The target is an ArnR1-like winged helix-turn-helix domain-containing protein from Candidatus Thorarchaeota.

Target sequence: MDFILQPSVWGILMELKWGDRFERDLIEKIPQEGIAFDEIRDRLLELGLVYRFRGGQNSPYLCLTDKGQLLMDRLIQAQDILDSDDSI

Starting nanobody, numbered sequentially along the chain: QVQLQESGGGLVQAGGSLRLSCAASGYTISDYINGWYRQAPGKEREFVAAIFDGGKTSYADSVKGRFTISRDNAKNTVYLQMNSLKPEDTAVYYCAAQDYRSAEIAYWGQGTQVTVSS

The two are predicted to dock like this:
């Protein structure tokens, strides 16, 4: 969980929640300081949250797996609860 | 021991339809991204379609709305339904298995010829 909540990792996962992205475009969105994109990608692959795909382009896409999609759905729901003004 | 056997190619008139099959042995198709590629004479091999675990699909712009990729995991077979065929679709069609970690093709089929006459 600590890894997923790091700002650069969370930012990548939030981008992927809304669609597949070229890896080259994701690299542009993370801070140059901190965890390198390749390390983030490799750890997300290891966790089974993403997969890579190369179609008609030379650059691969990064895509959420079903597990990654479900995880993000649950984390966003949890964040919505924290942000809610509703009382018990 | 890995084999990908394409079938269903042939000669068809423009506007016609063909269905290609790719029977895989020696590996489980759901462990890979399964796809179709094609190569016309004198041209580079190009991406046509892919199907992912979970049923998501991707298509080259030139075939969207005309071609449909599907699979049958129980038969370990990938399909390409090709409708509204054009002479530009004439090519050797290859099935392929792509490794989802490296994004490299792990296995290629031997190819099946599709010829579309005007």
């Amino acid at each position: 969980m600590d890894f997923i909540l790091q700002p650069s990792v969370w930012g990548i996962l939030m981008e992927l929640k809304w669609g597949d992205r070229f890896e080259r475009d994701l690299i542009e969105k993370i801070p140059q300081e901190g965890i390198a994109f390749d390390e983030i990608r490799d750890r997300l692959l290891e966790l089974g949250l993403v997969y890579r795909f190369r179609g008609g382009q030379n650059s691969p896409y990064l895509c959420l797996t079903d597990k990654g999609q479900l995880l993000m759905d649950r984390l966003i729901q949890a964040q919505d609860i924290l942000d809610s003004d509703d009382s018990i | 021991q890995v084999q990908l056997q394409e079938s269903g190619g042939g000669l068809v008139q423009a506007g016609g339809s063909l269905r290609l099959s790719c029977a895989a042995s020696g590996y489980t198709i759901s462990d890979y991204i399964n796809g179709w590629y094609r190569q016309a004479p004198g041209k580079e091999r190009e991406f046509v379609a892919a199907i992912f675990d979970g049923g998501k699909t991707s298509y080259a712009d030139s075939v969207k709305g005309r071609f449909t990729i599907s699979r049958d995991n129980a038969k370990n077979t990938v399909y390409l339904q090709m409708n509204s065929l054009k002479p530009e679709d004439t090519a050797v069609y290859y099935c392929a298995a792509q490794d989802y970690r490296s994004a490299e093709i792990a296995y290629w089929g031997q190819g099946t010829q599709v010829t579309v006459s005007s």

Every structure and outcome here is computed rather than measured, with effects judged by comparing predicted interfaces.

Q: What happens when the binder takes two mutations, lysine 56 to tyrosine and aspartate 99 to glutamine?

A: The pair is predicted to weaken binding greatly. Lys56, in CDR2, forms a salt bridge with target Asp20, while Asp99, in CDR3, only grazes target Arg52. The candidate cannot be placed reliably on the target. Losing the salt bridge is a plausible cause, since tyrosine has no positive charge, but either mutation could contribute. The starting design remains the incumbent.

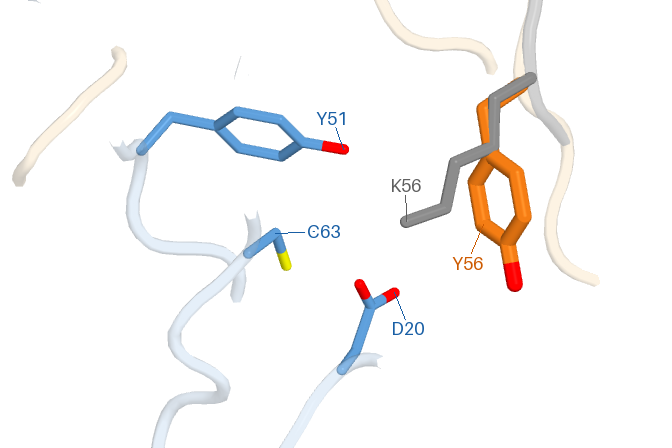
Lysine 56 to tyrosine is overlaid on the incumbent's pose near target Asp20, Tyr51 and Cys63, with the old side chain gray, the new one orange and target residues blue. Throughout, dashed lines are the polar contacts of just the one model drawn; the text goes by what most predictions agree on, which may be fewer bonds.

Q: How about serine 58 to alanine with arginine 101 to asparagine?

A: This candidate ranks far worse. Ser58 just brushes target Phe53, but Arg101 rests against target Leu45, hydrogen bonds to that residue's backbone, and uses its own backbone to bond with target Arg52. No dependable pose emerges after the change. Asparagine may be too short to fill the arginine's place.

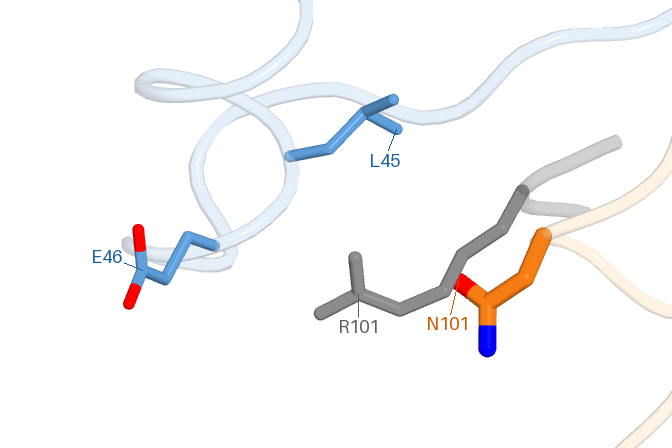
Arginine 101 to asparagine is overlaid on the incumbent's pose beside target Leu45 and Glu46.

Q: What do serine 58 to threonine and serine 102 to isoleucine do?

A: Together they are expected to help, and the candidate becomes the incumbent. Thr58 lightly touches target Phe53 and now Tyr61, while Ile102 keeps the serine's backbone hydrogen bond to target Arg52. Elsewhere, binder Phe52 gains contact with target Cys63, binder Ile33 leaves target Tyr51, and Arg101 loses its backbone bond to Arg52. Both new side chains are beta-branched and might steady the backbone, though neither can be credited alone.

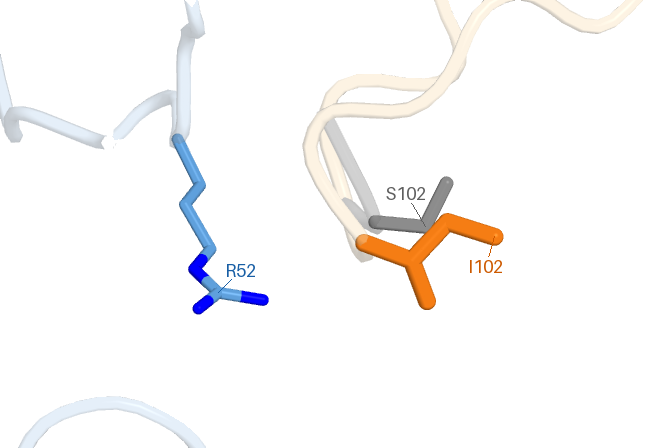
Serine 102 to isoleucine is shown with target Arg52.

Q: With those carried forward, what comes of glycine 54 to leucine and tyrosine 100 to glutamine?

A: The candidate ranks worse. In CDR2, Leu54 presses against target Asp66, which the glycine only skims. Gln100 preserves the tyrosine's packing with target Tyr51 and its backbone pairing with target Arg52. The shifts just seen at binder Ile33, Phe52 and Arg101 all reverse. A greasy leucine beside a carboxylate could be a poor match, but the contacts give no clear explanation.

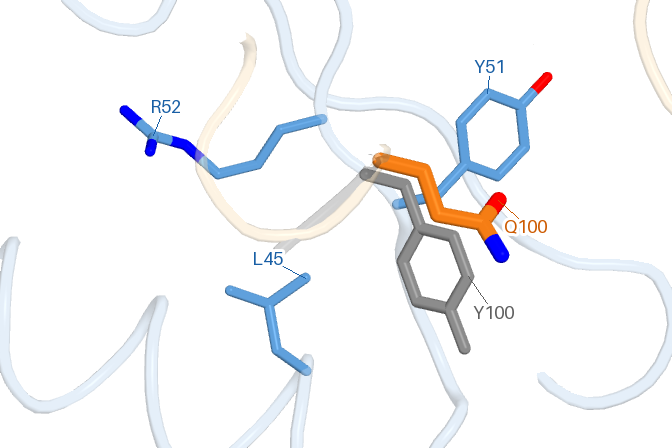
Tyrosine 100 to glutamine appears with target Leu45, Tyr51 and Arg52.

Q: What is the effect of alanine 50 to methionine plus aspartate 53 to phenylalanine?

A: These CDR2 mutations are predicted to destabilize the complex severely. In the incumbent, the small methyl group of Ala50 sits against target Phe53, and binder Asp53 lies at the edge of target Tyr51. Both replacements add bulk, so crowding of those target rings is a reasonable guess, although there is no trustworthy pose to check it against.

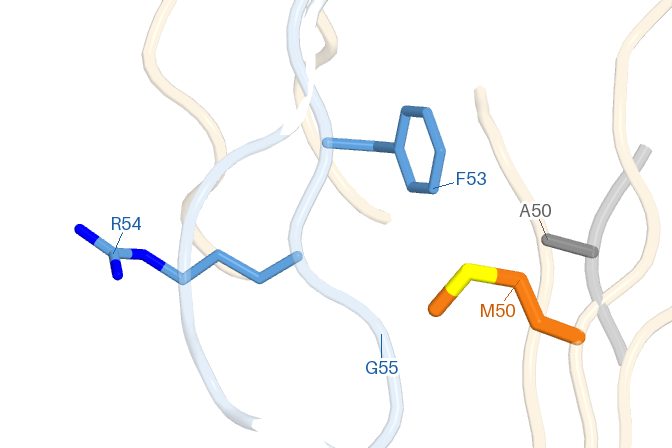
Alanine 50 to methionine is drawn with target Phe53, Arg54 and Gly55.

Q: How does CDR3 respond to arginine 101 to tyrosine and alanine 103 to leucine?

A: Predicted binding becomes much weaker. Arg101 has only glancing contact with target Leu45 and Arg52 in this incumbent. Ala103 is more involved, nestling against target Arg52 and Phe53 while its backbone hydrogen bonds to target Arg54. The candidate's placement is uncertain. Leucine may not fit where the chains come so close, and removing the arginine may also matter.

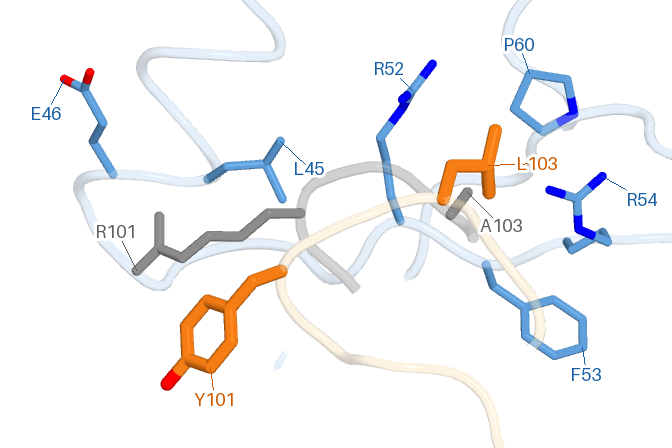
Alanine 103 to leucine and arginine 101 to tyrosine are shown near target Leu45, Arg52, Phe53 and Arg54.

Q: What about isoleucine 33 to valine with aspartate 99 to glutamate?

A: They are expected to hurt badly, conservative as they look. Ile33, in CDR1, leans on target Phe53, whereas Asp99 hardly reaches target Arg52. Neither new residue can be located with confidence. Valine is one carbon smaller than isoleucine and may cover the ring less well, but the longer glutamate could share the blame.

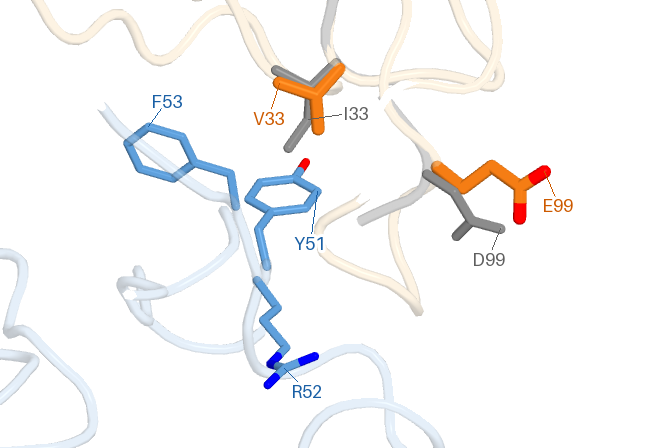
Isoleucine 33 to valine and aspartate 99 to glutamate appear with target Tyr51, Arg52 and Phe53.

Q: And isoleucine 33 to leucine with arginine 101 to isoleucine?

A: This pairing ranks far below the incumbent. It alters both the packing against target Phe53 and the light touch on target Leu45 and Arg52, and yields no convincing complex. Leucine matches isoleucine in size but branches differently, so shape may matter at position 33. The loss of Arg101 is an equally possible cause.

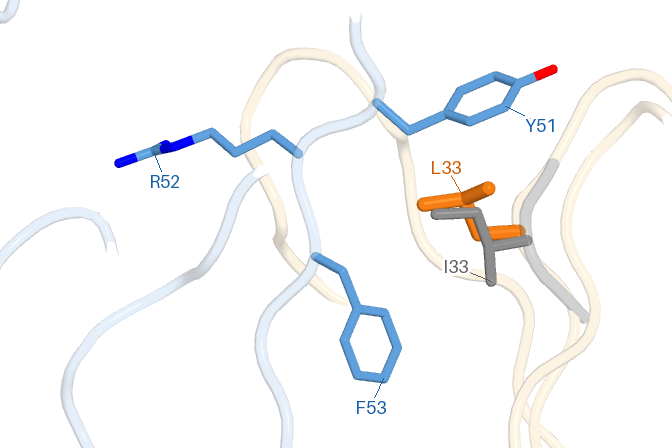
Isoleucine 33 to leucine is shown beside target Tyr51, Arg52 and Phe53.

Q: What follows from threonine 58 to serine and arginine 101 to tyrosine?

A: A large loss of stability is predicted for the complex. Thr58 and Arg101 both sit at the fringe of the interface, so their contacts do not explain why the candidate lacks a reliable pose. Because the starting design docks with Ser58, suspicion falls more on position 101.

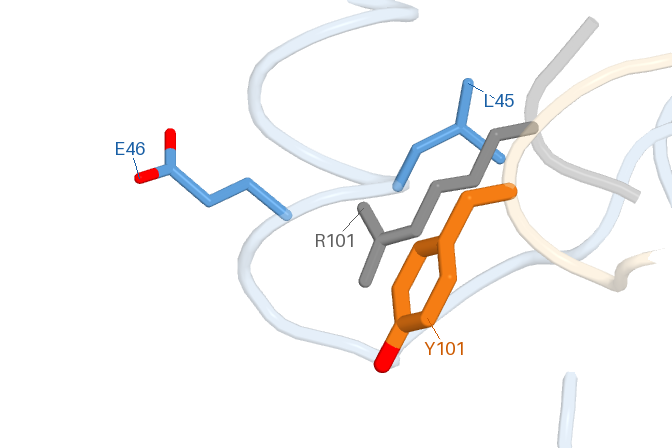
Arginine 101 to tyrosine is drawn with target Leu45 and Glu46.

Q: How do glycine 54 to leucine and isoleucine 102 to valine fare?

A: They rank far worse. Gly54 skims target Tyr51 and Asp66, and Ile102 bonds to target Arg52 through its backbone, which valine could do in principle. Yet the binder no longer settles into a clear position. Leu54 does dock in an earlier candidate, hinting that the valine, or the combination, adds a cost.

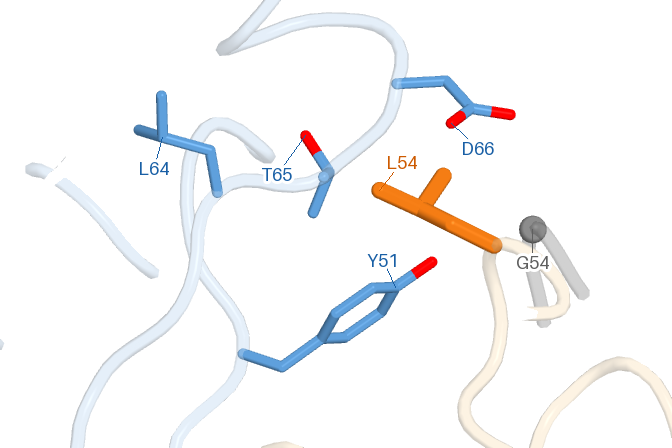
Glycine 54 to leucine is overlaid on the incumbent's pose near target Tyr51, Leu64, Thr65 and Asp66.

Q: What if aspartate 53 to phenylalanine is paired with alanine 103 to glutamine?

A: Binding is predicted to weaken sharply. Binder Asp53 has just a slight contact with target Tyr51, while Ala103 fits closely along target Arg52, Phe53 and Arg54. The new contacts cannot be read reliably. Glutamine, like leucine, may be too large for position 103, though the added phenylalanine also recurs from an earlier losing pair.

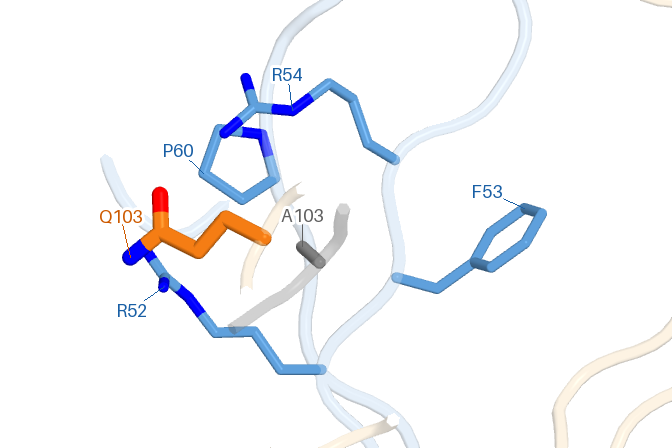
Alanine 103 to glutamine is overlaid on the incumbent's pose with target Arg52, Phe53, Arg54 and Pro60.

Q: Where do glycine 54 to arginine and isoleucine 102 to asparagine lead?

A: They lead to a far worse ranking, with no credible docking. The glycine near target Tyr51 and Asp66 becomes a long, charged residue, and any attraction to Asp66 does not rescue the pair. Glycine may provide room or flexibility that CDR2 needs, or asparagine may unsettle the CDR3 backbone that bonds to target Arg52.

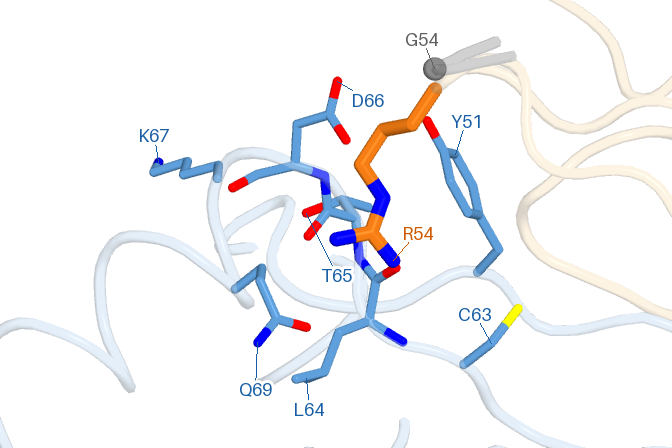
Glycine 54 to arginine is overlaid on the incumbent's pose near target Tyr51, Thr65, Asp66 and Lys67.

Q: What is the verdict on alanine 50 to phenylalanine with isoleucine 102 to glutamine?

A: The combination is expected to hurt a great deal. Aromatic rings often stack well, but Ala50 already reaches target Phe53, so there is probably little space for another ring. With the pose unresolved, it is unclear whether Gln102 keeps the backbone bond to target Arg52.

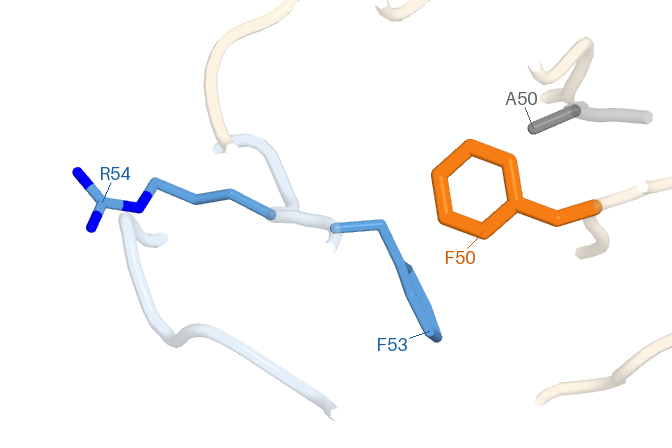
Alanine 50 to phenylalanine appears beside target Phe53 and Arg54.

Q: How does alanine 50 to tryptophan do alongside aspartate 99 to glutamate?

A: The modelled complex is strongly destabilized, and its geometry is uncertain. Tryptophan puts the largest side chain where a methyl group meets target Phe53. Methionine, phenylalanine and tryptophan now all suggest a tight space at position 50. Each comes with another mutation, however, and Glu99, replacing an aspartate that grazes target Arg52, has appeared in a losing pair before.

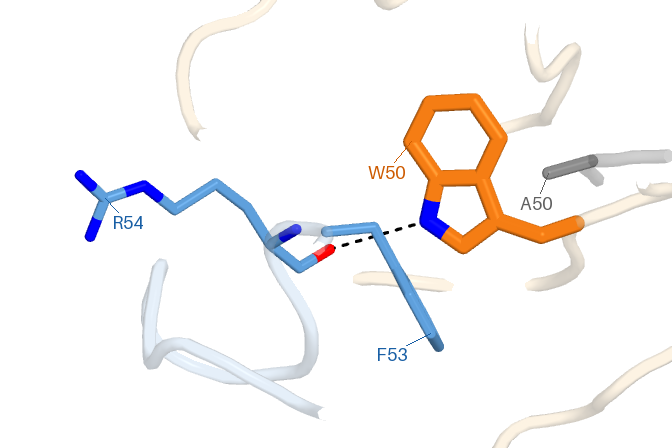
Alanine 50 to tryptophan is shown with target Phe53 and Arg54.

Q: What happens with tyrosine 100 to arginine and arginine 101 to tyrosine?

A: The swap ranks far worse, although the binder still docks. Arg100 retains the packing with target Tyr51 and the backbone pairing with target Arg52. Tyr101 settles against target Leu45 and forms a backbone hydrogen bond to Arg52. Binder Ile33 regains Tyr51, while binder Phe52 loses target Cys63. These contacts do not account for the drop, but it continues the poor showing of candidates without Arg101.

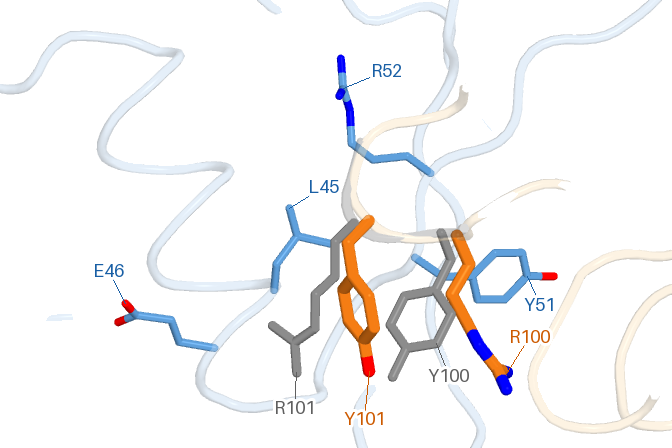
Tyrosine 100 to arginine and arginine 101 to tyrosine are drawn with target Leu45, Glu46, Tyr51 and Arg52.

Q: What about phenylalanine 52 to leucine together with tyrosine 100 to arginine?

A: This pair is predicted to strengthen binding, and both mutations join the incumbent. Leu52 keeps contact with target Phe53 but gives up the phenylalanine's contacts with target Tyr51 and Cys63. Binder Ile33 and Asp53 now pack against Tyr51, and Asp53 adds a backbone hydrogen bond to it. Arg100 maintains the tyrosine's contacts with target Tyr51 and Arg52. The smaller leucine may let CDR2 sit closer, though its effect is not isolated. Arg100 evidently can be accommodated, which points to Tyr101 as the likelier problem in the preceding swap.

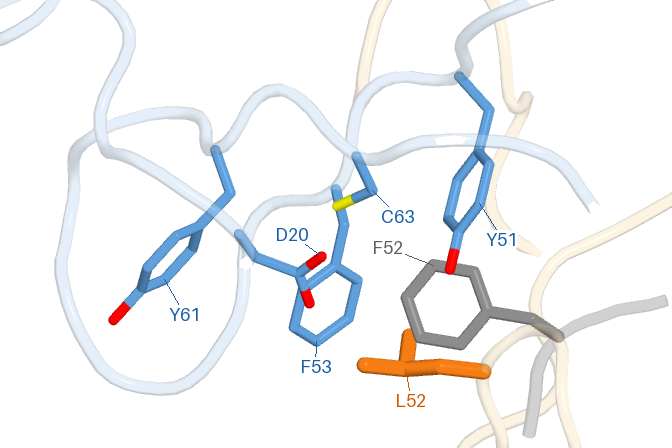
Phenylalanine 52 to leucine is shown among target Asp20, Tyr51, Phe53, Tyr61 and Cys63.

Q: From there, what do glutamine 98 to leucine and glutamate 104 to leucine do?

A: They are expected to hurt severely, so the incumbent stays. Both original CDR3 residues engage target Arg54: Gln98 hydrogen bonds to its backbone while packing against it and target Phe53, and Glu104 forms a salt bridge with it. Leucine side chains can supply neither polar interaction, which plausibly explains why no secure pose is found.

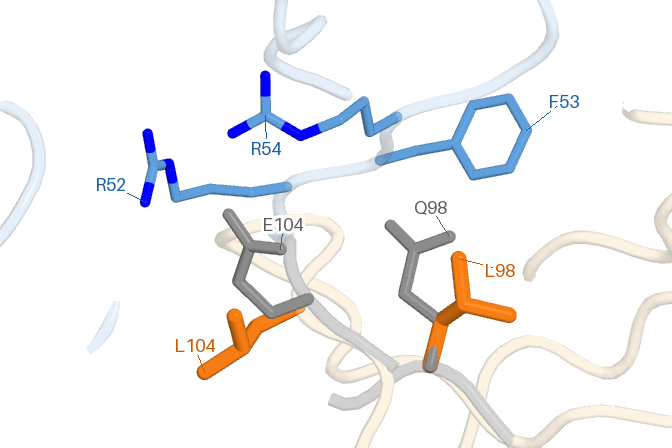
Glutamine 98 to leucine and glutamate 104 to leucine are overlaid on the incumbent's pose with target Arg52, Phe53 and Arg54.

The best design overall carries phenylalanine 52 to leucine, serine 58 to threonine, tyrosine 100 to arginine and serine 102 to isoleucine. It ranks far better than the start, and its interface is predicted with confidence.

Final sequence: QVQLQESGGGLVQAGGSLRLSCAASGYTISDYINGWYRQAPGKEREFVAAILDGGKTTYADSVKGRFTISRDNAKNTVYLQMNSLKPEDTAVYYCAAQDRRIAEIAYWGQGTQVTVSS

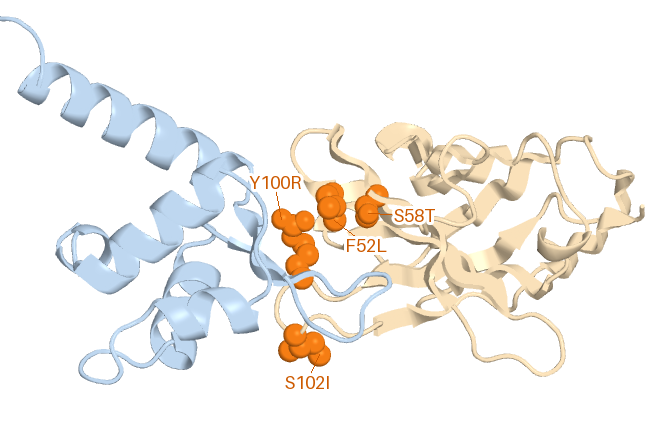
The whole final complex shows the target in pale blue and the binder in pale orange, with side chains that differ from the start as orange spheres.

For this target, the predictions favor a binder built around the strand from Tyr51 to Phe53 and the loop that follows. Target Phe53 is surrounded by a largely hydrophobic patch that includes binder Ile33, Phe47, Ala50, Leu52, Thr58 and Ala103. Framework Phe47 also covers target Gly55 and Gly56, while binder Ile33, Asp53 and Arg100 enclose target Tyr51.

Backbone hydrogen bonds carry much of the rest: binder positions 100 to 102 bond to target Arg52, Ala103 to target Arg54, Asp53 to target Tyr51, and Gly54 to target Asp66. Side chains still appear to matter here, with the best ranking going to arginines at 100 and 101, isoleucine at 102 and glycine at 54. Binder Asp53 stays too, despite the nearby like charge of target Asp66. Other polar partners complete the site, with Lys56 meeting target Asp20, and Gln98 and Glu104 holding target Arg54.

Since the mutations come in pairs, advice on any single position is an inference. With that caution, the predictions favor keeping positions 50, 54 and 103 small, and avoiding a reshaped Ile33, a phenylalanine at binder position 53, replacement of Arg101, or removal of the polar partners for target Asp20 and Arg54.